# A nanobody against a Nocardia heme-binding protein

The site on this Nocardia heme-binding protein posed a problem of mixed chemistry. Its helices presented leucine, isoleucine and phenylalanine side chains, with a loop tryptophan nearby, while arginine, histidine and glutamate contributed polar groups. A binder had to cover the nonpolar surface without stranding those groups away from water or a partner.

Target sequence: MVLTLDEAHAISARIRSRAAKLGARVTVAVVDEGGHVRVLDRMDGAPPLSARIAPAKAAGVALFHRDGGELQQLQKAWPALFDRIDRLSPAPIVVGAGSRLIRRDGVVLGAVAVSGGRPEQDDECAEFGLATSRSTPDAA

Starting nanobody: QVQLQESGGGLVQAGGSLRLSCAASGNISSIPMMGWYRQAPGKEREFVAAIIRRLGPVYADSVKGRFTISRDNAKNTVYLQMNSLKPEDTAVYYCASDFPRYWGQGTQVTVSS

In silico complex, binder last:
């Protein structure tokens, strides 16, 4: 069971549609279960740095199996462990709102992250991108 | 839910060795991390060692070079080989998964001087 490119594009399209309605210009990154980029879409007007931050946020979520809010709590609780993992990661990890696991039938398929809006806007967009997806029905 | 069962704790003299085991069961199809934390009397629980999916093993500085973590994927079991044990290694050792989210009951390791 793997996240297909078509599914990743559909998630990104829904996110970008919601961002436009909010008046936000964002970058969307969809990564596989290993944290490798499947889709990276920077909207016109999105901050250039958001193209680096979005995939780093998604990679952290995929690696730790935690949405961005939970990952922030993990970083506070176990900073030394987090620092060791970050140094070992093959790609940069950023912690922040607007990043979420993609699941199907309890299986982690990857992650999505949004960067470029306010934290609450990024999270709303990520949530919307997954709300109509078949990839998030289960909690472990 | 993930259930974790530790074994292998006990009393050992300083300089000795001990091997802890932790078997995982339940919803274990994709466990991103399994590892060990410890808590000495009067101290906060601290990270010891873990195997992290796609990254391999990581160790706390205080145990690096003396402890080795390994995993038997067929049994969903991790092992902590503890060599050159010191009295300051005395603690309850907890198996944990998911960075952590799930905990075992703990196993006592006592290192006498």
């Amino acid at each position: 069971m793997v996240l297909t490119l078509d599914e990743a594009h559909a998630i990104s399209a829904r996110i970008r549609s919601r961002a436009a309605k909010l008046g936000a210009r964002v970058t969307v990154a969809v990564v596989d279960e290993g944290g490798h980029v499947r889709v990276l879409d920077r909207m016109d007007g999105a901050p250039p740095l958001s193209a680096r931050i979005a995939p780093a946020k998604a990679a952290g979520v995929a690696l730790f199996h935690r949405d961005g809010g939970e990952l922030q709590q993990l970083q506070k609780a176990w900073p030394a462990l987090f620092d060791r993992i970050d140094r070992l990661s093959p790609a940069p990890i950023v912690v922040g709102a607007g990043s979420r696991l993609i699941r199907r039938d309890g299986v982690v398929l990857g992650a999505v992250a949004v960067s470029g809006g306010r934290p609450e806007q990024d999270d709303e967009c990520a949530e919307f991108g997954l709300a109509t997806s078949r990839s998030t029905p289960d909690a472990a | 839910q993930v259930q974790l069962q530790e074994s292998g704790g006990g009393l050992v003299q300083a300089g000795g060795s001990l091997r802890l085991s932790c078997a995982a069961s339940g919803n274990i199809s994709s466990i991103p991390m399994m590892g060990w934390y410890r808590q000495a009397p009067g101290k906060e629980r601290e990270f010891v060692a873990a195997i992290i999916r796609r990254l391999g093993p990581v160790y706390a500085d205080s145990v690096k070079g003396r402890f080795t973590i390994s995993r038997d994927n067929a049994k969903n079991t991790v092992y902590l080989q503890m060599n050159s044990l010191k009295p300051e290694d005395t603690a309850v050792y907890y198996c944990a998964s998911d960075f952590p989210r799930y905990w075992g009951q703990g196993t006592q390791v006592t290192v006498s001087s």

All structures and effects described here were predicted by a model, and none was tested experimentally. Numbering is sequential along each chain and follows no antibody scheme. Target residues are always marked as such, and all others belong to the binder. Each mutant was made from, and compared with, the best design up to that point, called the incumbent.

In the starting model, framework residues Y37, R45 and W103 gathered around target W78, and F47 lay against target L81. CDR2 stretched from target E33 and G34 to target R84, I85 and L88. CDR1 met target H65, while CDR3 ran along target R66 and set F99 among nonpolar side chains.

## CDR3 beside target R66 and E70

Predicted effect on affinity, R101E: detrimental. In CDR3, R101 had rested against target R66, despite their like charges, and formed a salt bridge with target E70. Glutamate might have complemented the target arginine, but it also put an acid where the partner of target E70 had been. The mutant could not be placed reliably, so that explanation remained an inference.

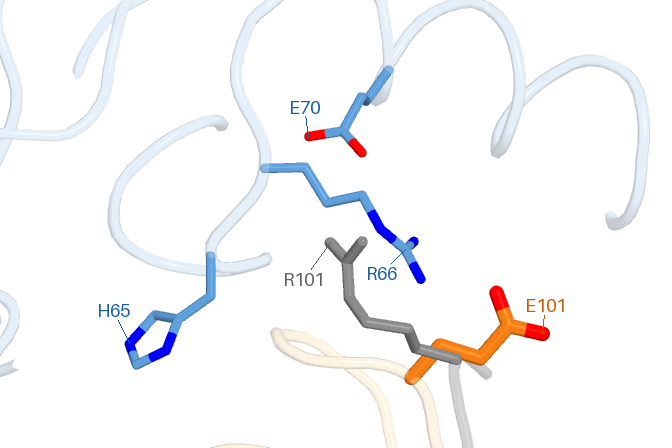
R101E laid onto the earlier pose near target H65, R66 and E70, with the old side chain gray, the new one orange and target residues blue. Dashes in these pictures mark polar contacts in a single prediction; the text follows the consensus of the predictions, so the two can differ.

P32T/R101W probably left the nanobody binding less tightly, according to the model. P32 in CDR1 had lain against target H65. The pair exchanged its rigid ring for a small polar side chain and replaced the charge at 101 with a bulky indole. No dependable binding geometry emerged, and neither change could be blamed alone.

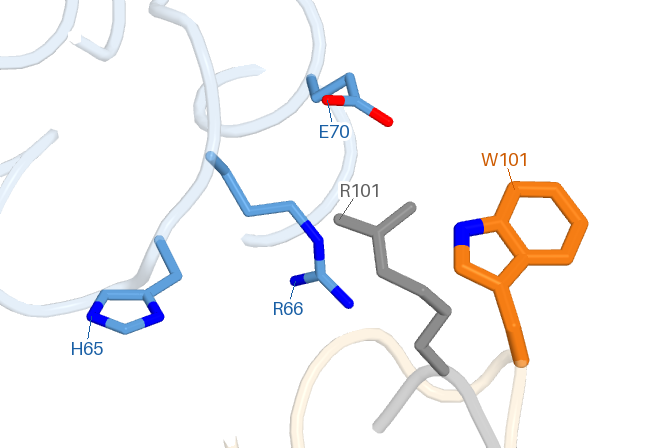
R101W laid onto the earlier pose, with target H65, R66 and E70.

For P57V/R101Y, the prediction was that binding worsened. P57 in CDR2 had only grazed target L88, and tyrosine at 101 could not reproduce the salt bridge to target E70. Loss of arginine was a plausible common cause in the mutants so far, although this one also lacked a trustworthy structure. The starting design remained the incumbent.

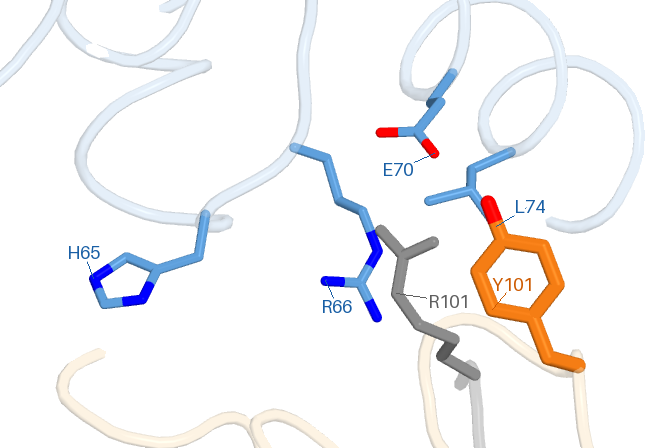
R101Y with target H65, R66, E70 and L74.

## CDR2 at target E33 and G34

R54F/P57T: a better binder, as modelled. R54 had formed a salt bridge with target E33 and touched target G34, and phenylalanine now lay against both. Glycine leaves its backbone exposed, which can suit a flat ring. T57 brushed target L88 as lightly as proline had, while R53 lost its hydrogen bond to target H65. The gain could have come from the ring or from a less constrained backbone at 57. Both changes were carried forward.

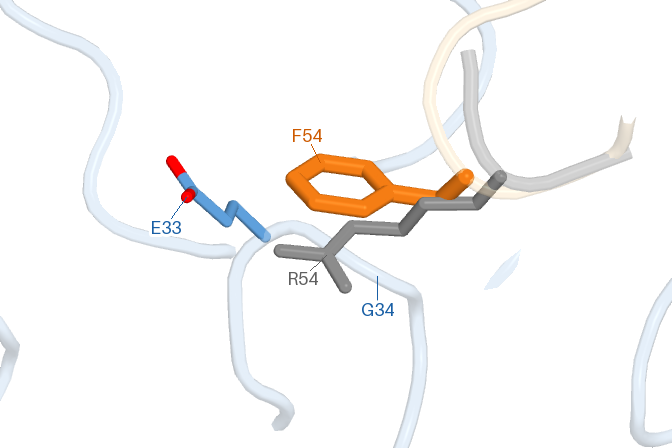
R54F with target E33 and G34.

## CDR1 and the start of CDR3

Expected effect on affinity, S30T/D98S: strongly detrimental. S30 in CDR1 had made no lasting contact, whereas D98 in CDR3 had shared a backbone hydrogen bond with target R66. Serine could in principle keep such a bond, so the aspartate's charge or its influence on loop shape may have mattered. The complex was too uncertain to confirm this or to clear S30T.

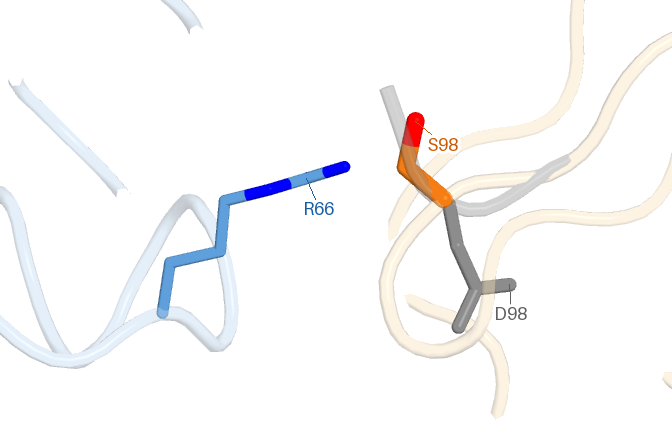
D98S laid onto the earlier pose beside target R66.

I31L/M33E probably tightened binding, in the model's estimate. Position 31 in CDR1 had no stable contact before or after, and E33 gave up the faint touch that methionine had made on target L81. Elsewhere, D98 gained a salt bridge with target R66, and R101 lost its bridge with target E70. The benefit therefore appeared indirect and could not be assigned to either change. This mutant became the incumbent.

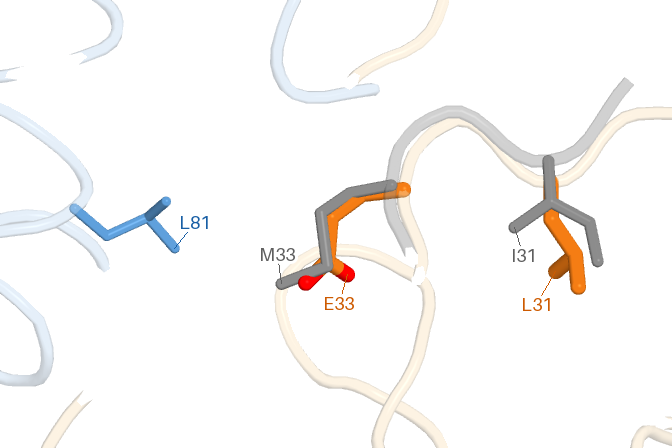
I31L/M33E with target L81.

With D98S alone, computed binding worsened sharply. The incumbent's aspartate had held target R66 through both a backbone hydrogen bond and a salt bridge, and neutral serine could not supply the latter. No reliable complex was obtained, but this change was evidently enough to do the damage without S30T.

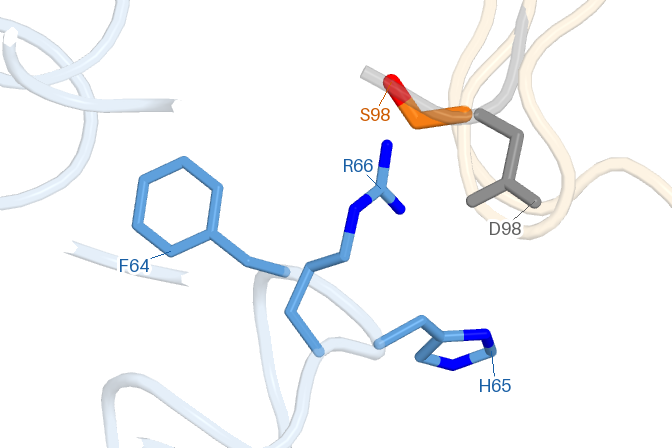
D98S laid onto the earlier pose, with target F64, H65 and R66.

## The CDR2 tip and the charged margins

F54Y/L55G: a far worse binder in the prediction. L55 had covered target L63 and L88, and glycine made no steady contact in its place. The nanobody shifted, with Y54 lying against target D123, E124 and E127 instead of target E33 and G34. Y37, F47 and I52 lost their respective contacts with target W78, L81 and I85. Removing the leucine may have released a nonpolar anchor, though the added hydroxyl could also have contributed.

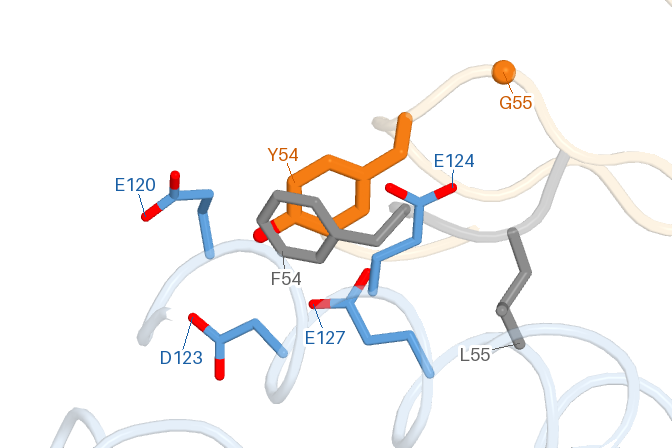
F54Y/L55G, with the old binder laid onto the mutant's pose near target E120, D123, E124 and E127.

Predicted effect on affinity, R101E in this newer background: strongly detrimental. R101 no longer bridged to target E70 and simply sat near the like charge of target R66, so reversing its charge looked attractive on paper. Yet the mutant had no convincing placement. The contacts did not explain this, and the result suggested that arginine's value went beyond its original salt bridge.

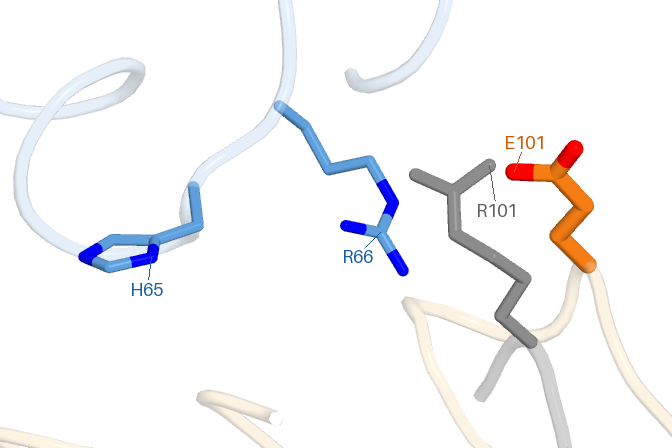
R101E with target H65 and R66.

The reversion F54R probably left binding about as tight, by the model's account. Arginine recovered the salt bridge with target E33 in place of the ring's packing, while L55 lost contact with target L63. The two arrangements seemed to be of similar worth, which cautioned against crediting the earlier R54F/P57T gain to phenylalanine alone. The incumbent kept F54.

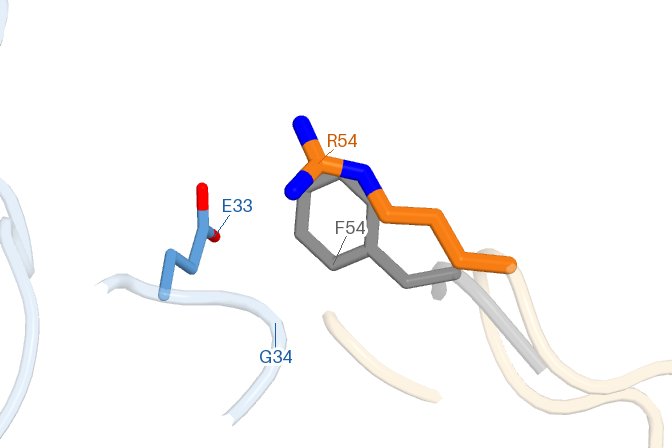
F54R with target E33 and G34.

In the case of F54L/P100K, modelled binding deteriorated greatly. The pair removed the ring lying on target E33 and G34, along with the CDR3 proline that had touched target W78. Lysine may have brought unwelcome positive charge near target R66, but there was no credible geometry to check, and the two changes were not separated.

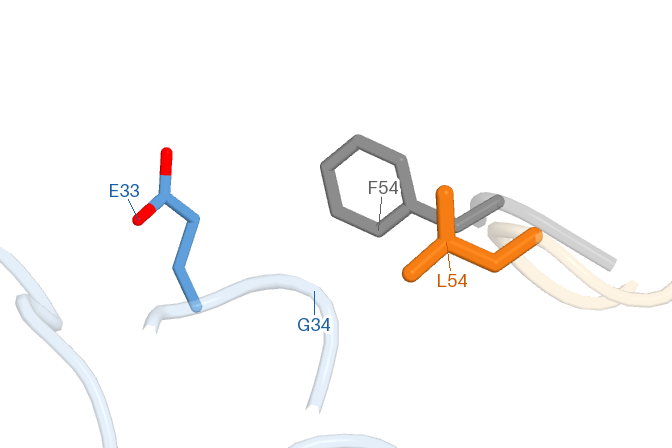
F54L with target E33 and G34.

## CDR3 over the nonpolar patch

F99S: a much weaker predicted binder. F99 had nestled among target F64, L74, L81 and I85, with a backbone hydrogen bond to target R66. Small, polar serine could not fill that greasy space. The model found no settled placement, consistent with the loss of a central hydrophobic anchor.

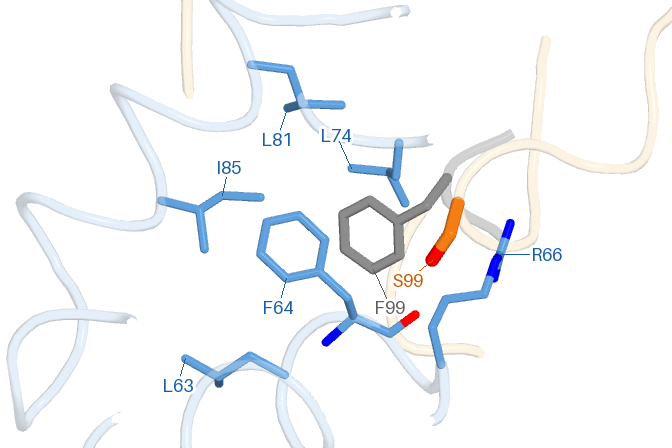
F99S laid onto the earlier pose, with target L63, F64, R66, L74, L81 and I85.

Computed effect on affinity, P100G: beneficial. Proline had leaned on target W78, and glycine made no persistent contact, so the contacts did not account for the gain. Glycine permits backbone angles that proline forbids, which may have let the neighboring D98 and F99 sit with less strain. It also suggested that losing proline had not itself been the trouble in F54L/P100K. P100G was carried forward.

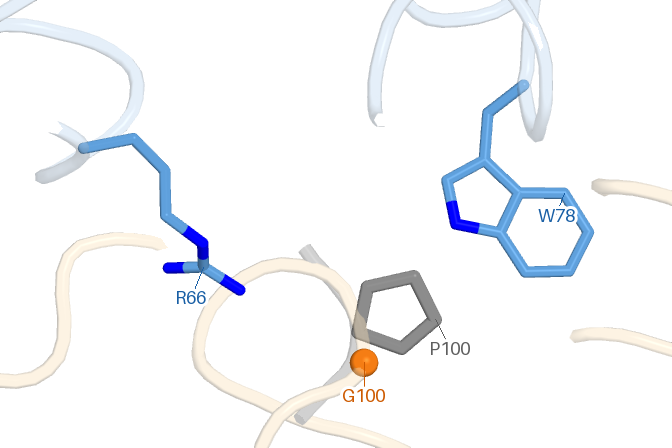
P100G with target R66 and W78.

F54G/D98G was predicted to leave the nanobody binding far less tightly. It stripped away both the ring on target E33 and G34 and the carboxylate paired with target R66, and the resulting complex was uncertain. Given the D98S result, losing the acid could have been sufficient, so little could be concluded about position 54.

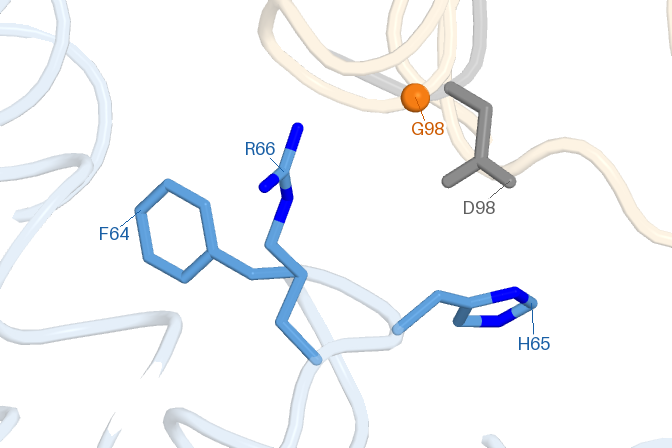
D98G with target F64, H65 and R66.

With R101Y on its own, expected binding fell steeply. Tyrosine removed the like-charge pairing with target R66 but only skimmed that residue. Acidic and aromatic replacements had now both fared badly in isolation. Arginine may have supported the loop's conformation or the wider charge balance, though its contacts offered no clear reason.

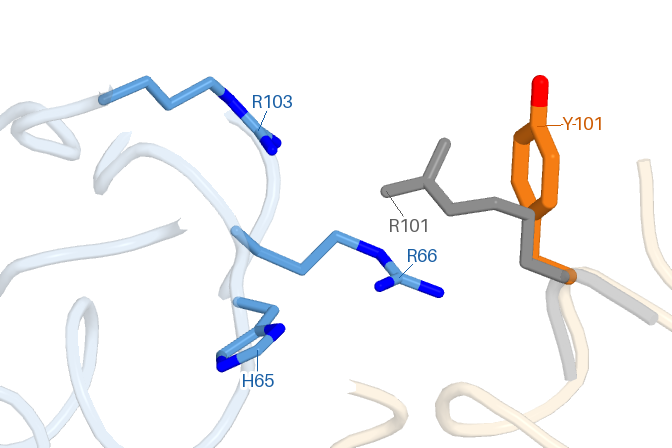
R101Y with target H65, R66 and R103.

## CDR1 and CDR2 around target L63 and H65

L55G: a far poorer binder by prediction. The leucine's packing against target L63 and L88 vanished, and glycine offered nothing in return. This supported a role for L55 in covering nonpolar surface, and showed that the earlier F54Y/L55G result did not need the tyrosine to explain it.

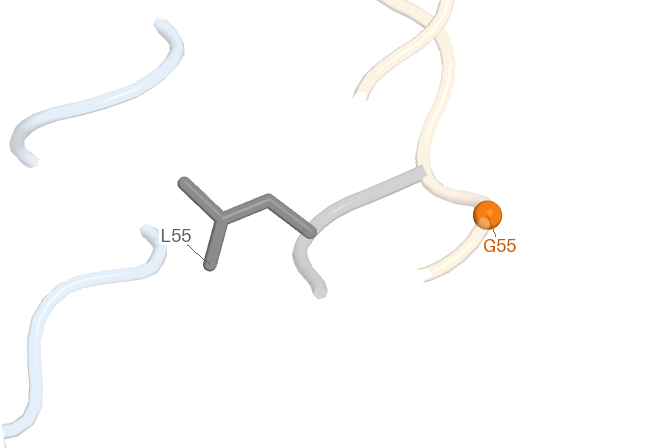
L55G, with the old binder laid onto the mutant's pose and no target residue near enough to draw.

Modelled effect on affinity, P32L: severely detrimental. Proline had sat against target H65, and the leucine mutant could not be positioned with confidence. Nonpolar character alone was apparently insufficient. The compact ring or its restraint on CDR1 may have been needed, which would also fit the P32T/R101W result.

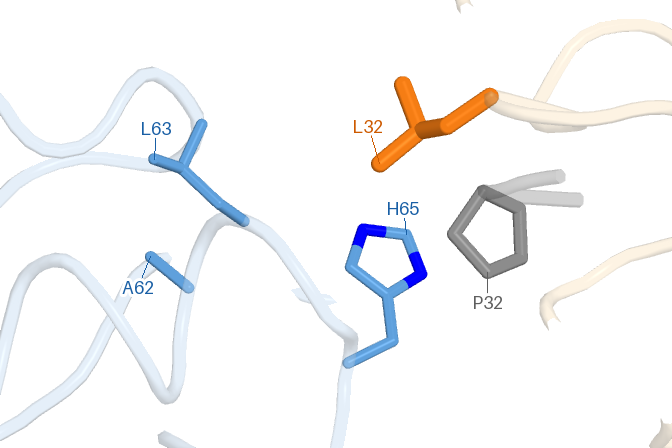
P32L with target A62, L63 and H65.

F54G/L55I probably loosened binding greatly, as computed. G54 no longer engaged target E33 and G34, and I55 kept contact with target L88 but not target L63. R101 gained a hydrogen bond to the backbone of target H65, while K64 came near the like charge of target R84. Thinner packing at the CDR2 tip was a likely cause, but the missing ring and isoleucine's different branching could not be weighed separately.

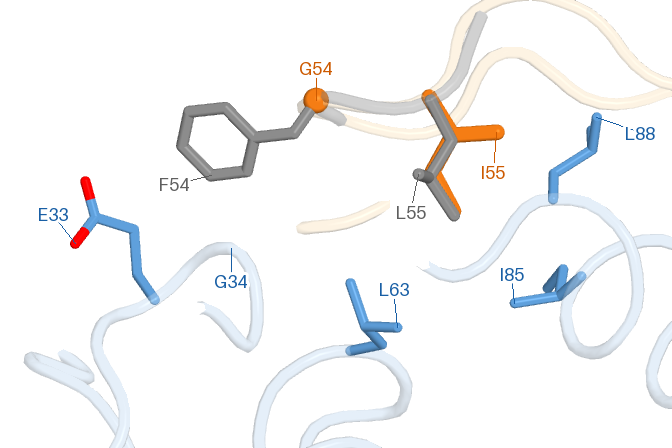
F54G/L55I with target E33, G34, L63, I85 and L88.

## The interface as a whole

The best design overall carried I31L/M33E/R54F/P57T/P100G. It was predicted to bind far better than the starting nanobody, and its interface was modelled with confidence.

Final sequence: QVQLQESGGGLVQAGGSLRLSCAASGNISSLPEMGWYRQAPGKEREFVAAIIRFLGTVYADSVKGRFTISRDNAKNTVYLQMNSLKPEDTAVYYCASDFGRYWGQGTQVTVSS

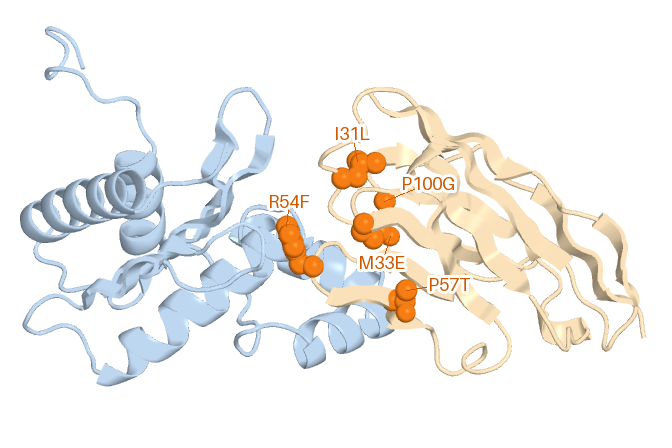
The final complex, with the target pale blue, the binder pale orange and side chains that differ from the start shown as orange spheres.

The predictions favored well-fitted hydrophobic side chains on the helices: phenylalanine at 99 against target F64, L74, L81 and I85, and leucine at 55 across target L63 and L88. At the polar margin they favored aspartate at 98 for target R66, proline at 32 against target H65, and arginine at 101 despite its positive neighbor. Position 54 accepted either phenylalanine or arginine beside target E33.

Other contacts appeared in both the starting and final models but were never probed. Y37, R45 and W103 surrounded target W78, F47 lay on target L81, and V58, Y59 and D61 engaged target R84.

The predicted gains came largely from positions beside the anchors, with glycine favored at 100 and I31L/M33E and R54F/P57T supported only as pairs. The models argued against shrinking F99 or L55, neutralizing D98, replacing P32, or exchanging R101 for an acidic or aromatic residue to relieve an apparent charge clash.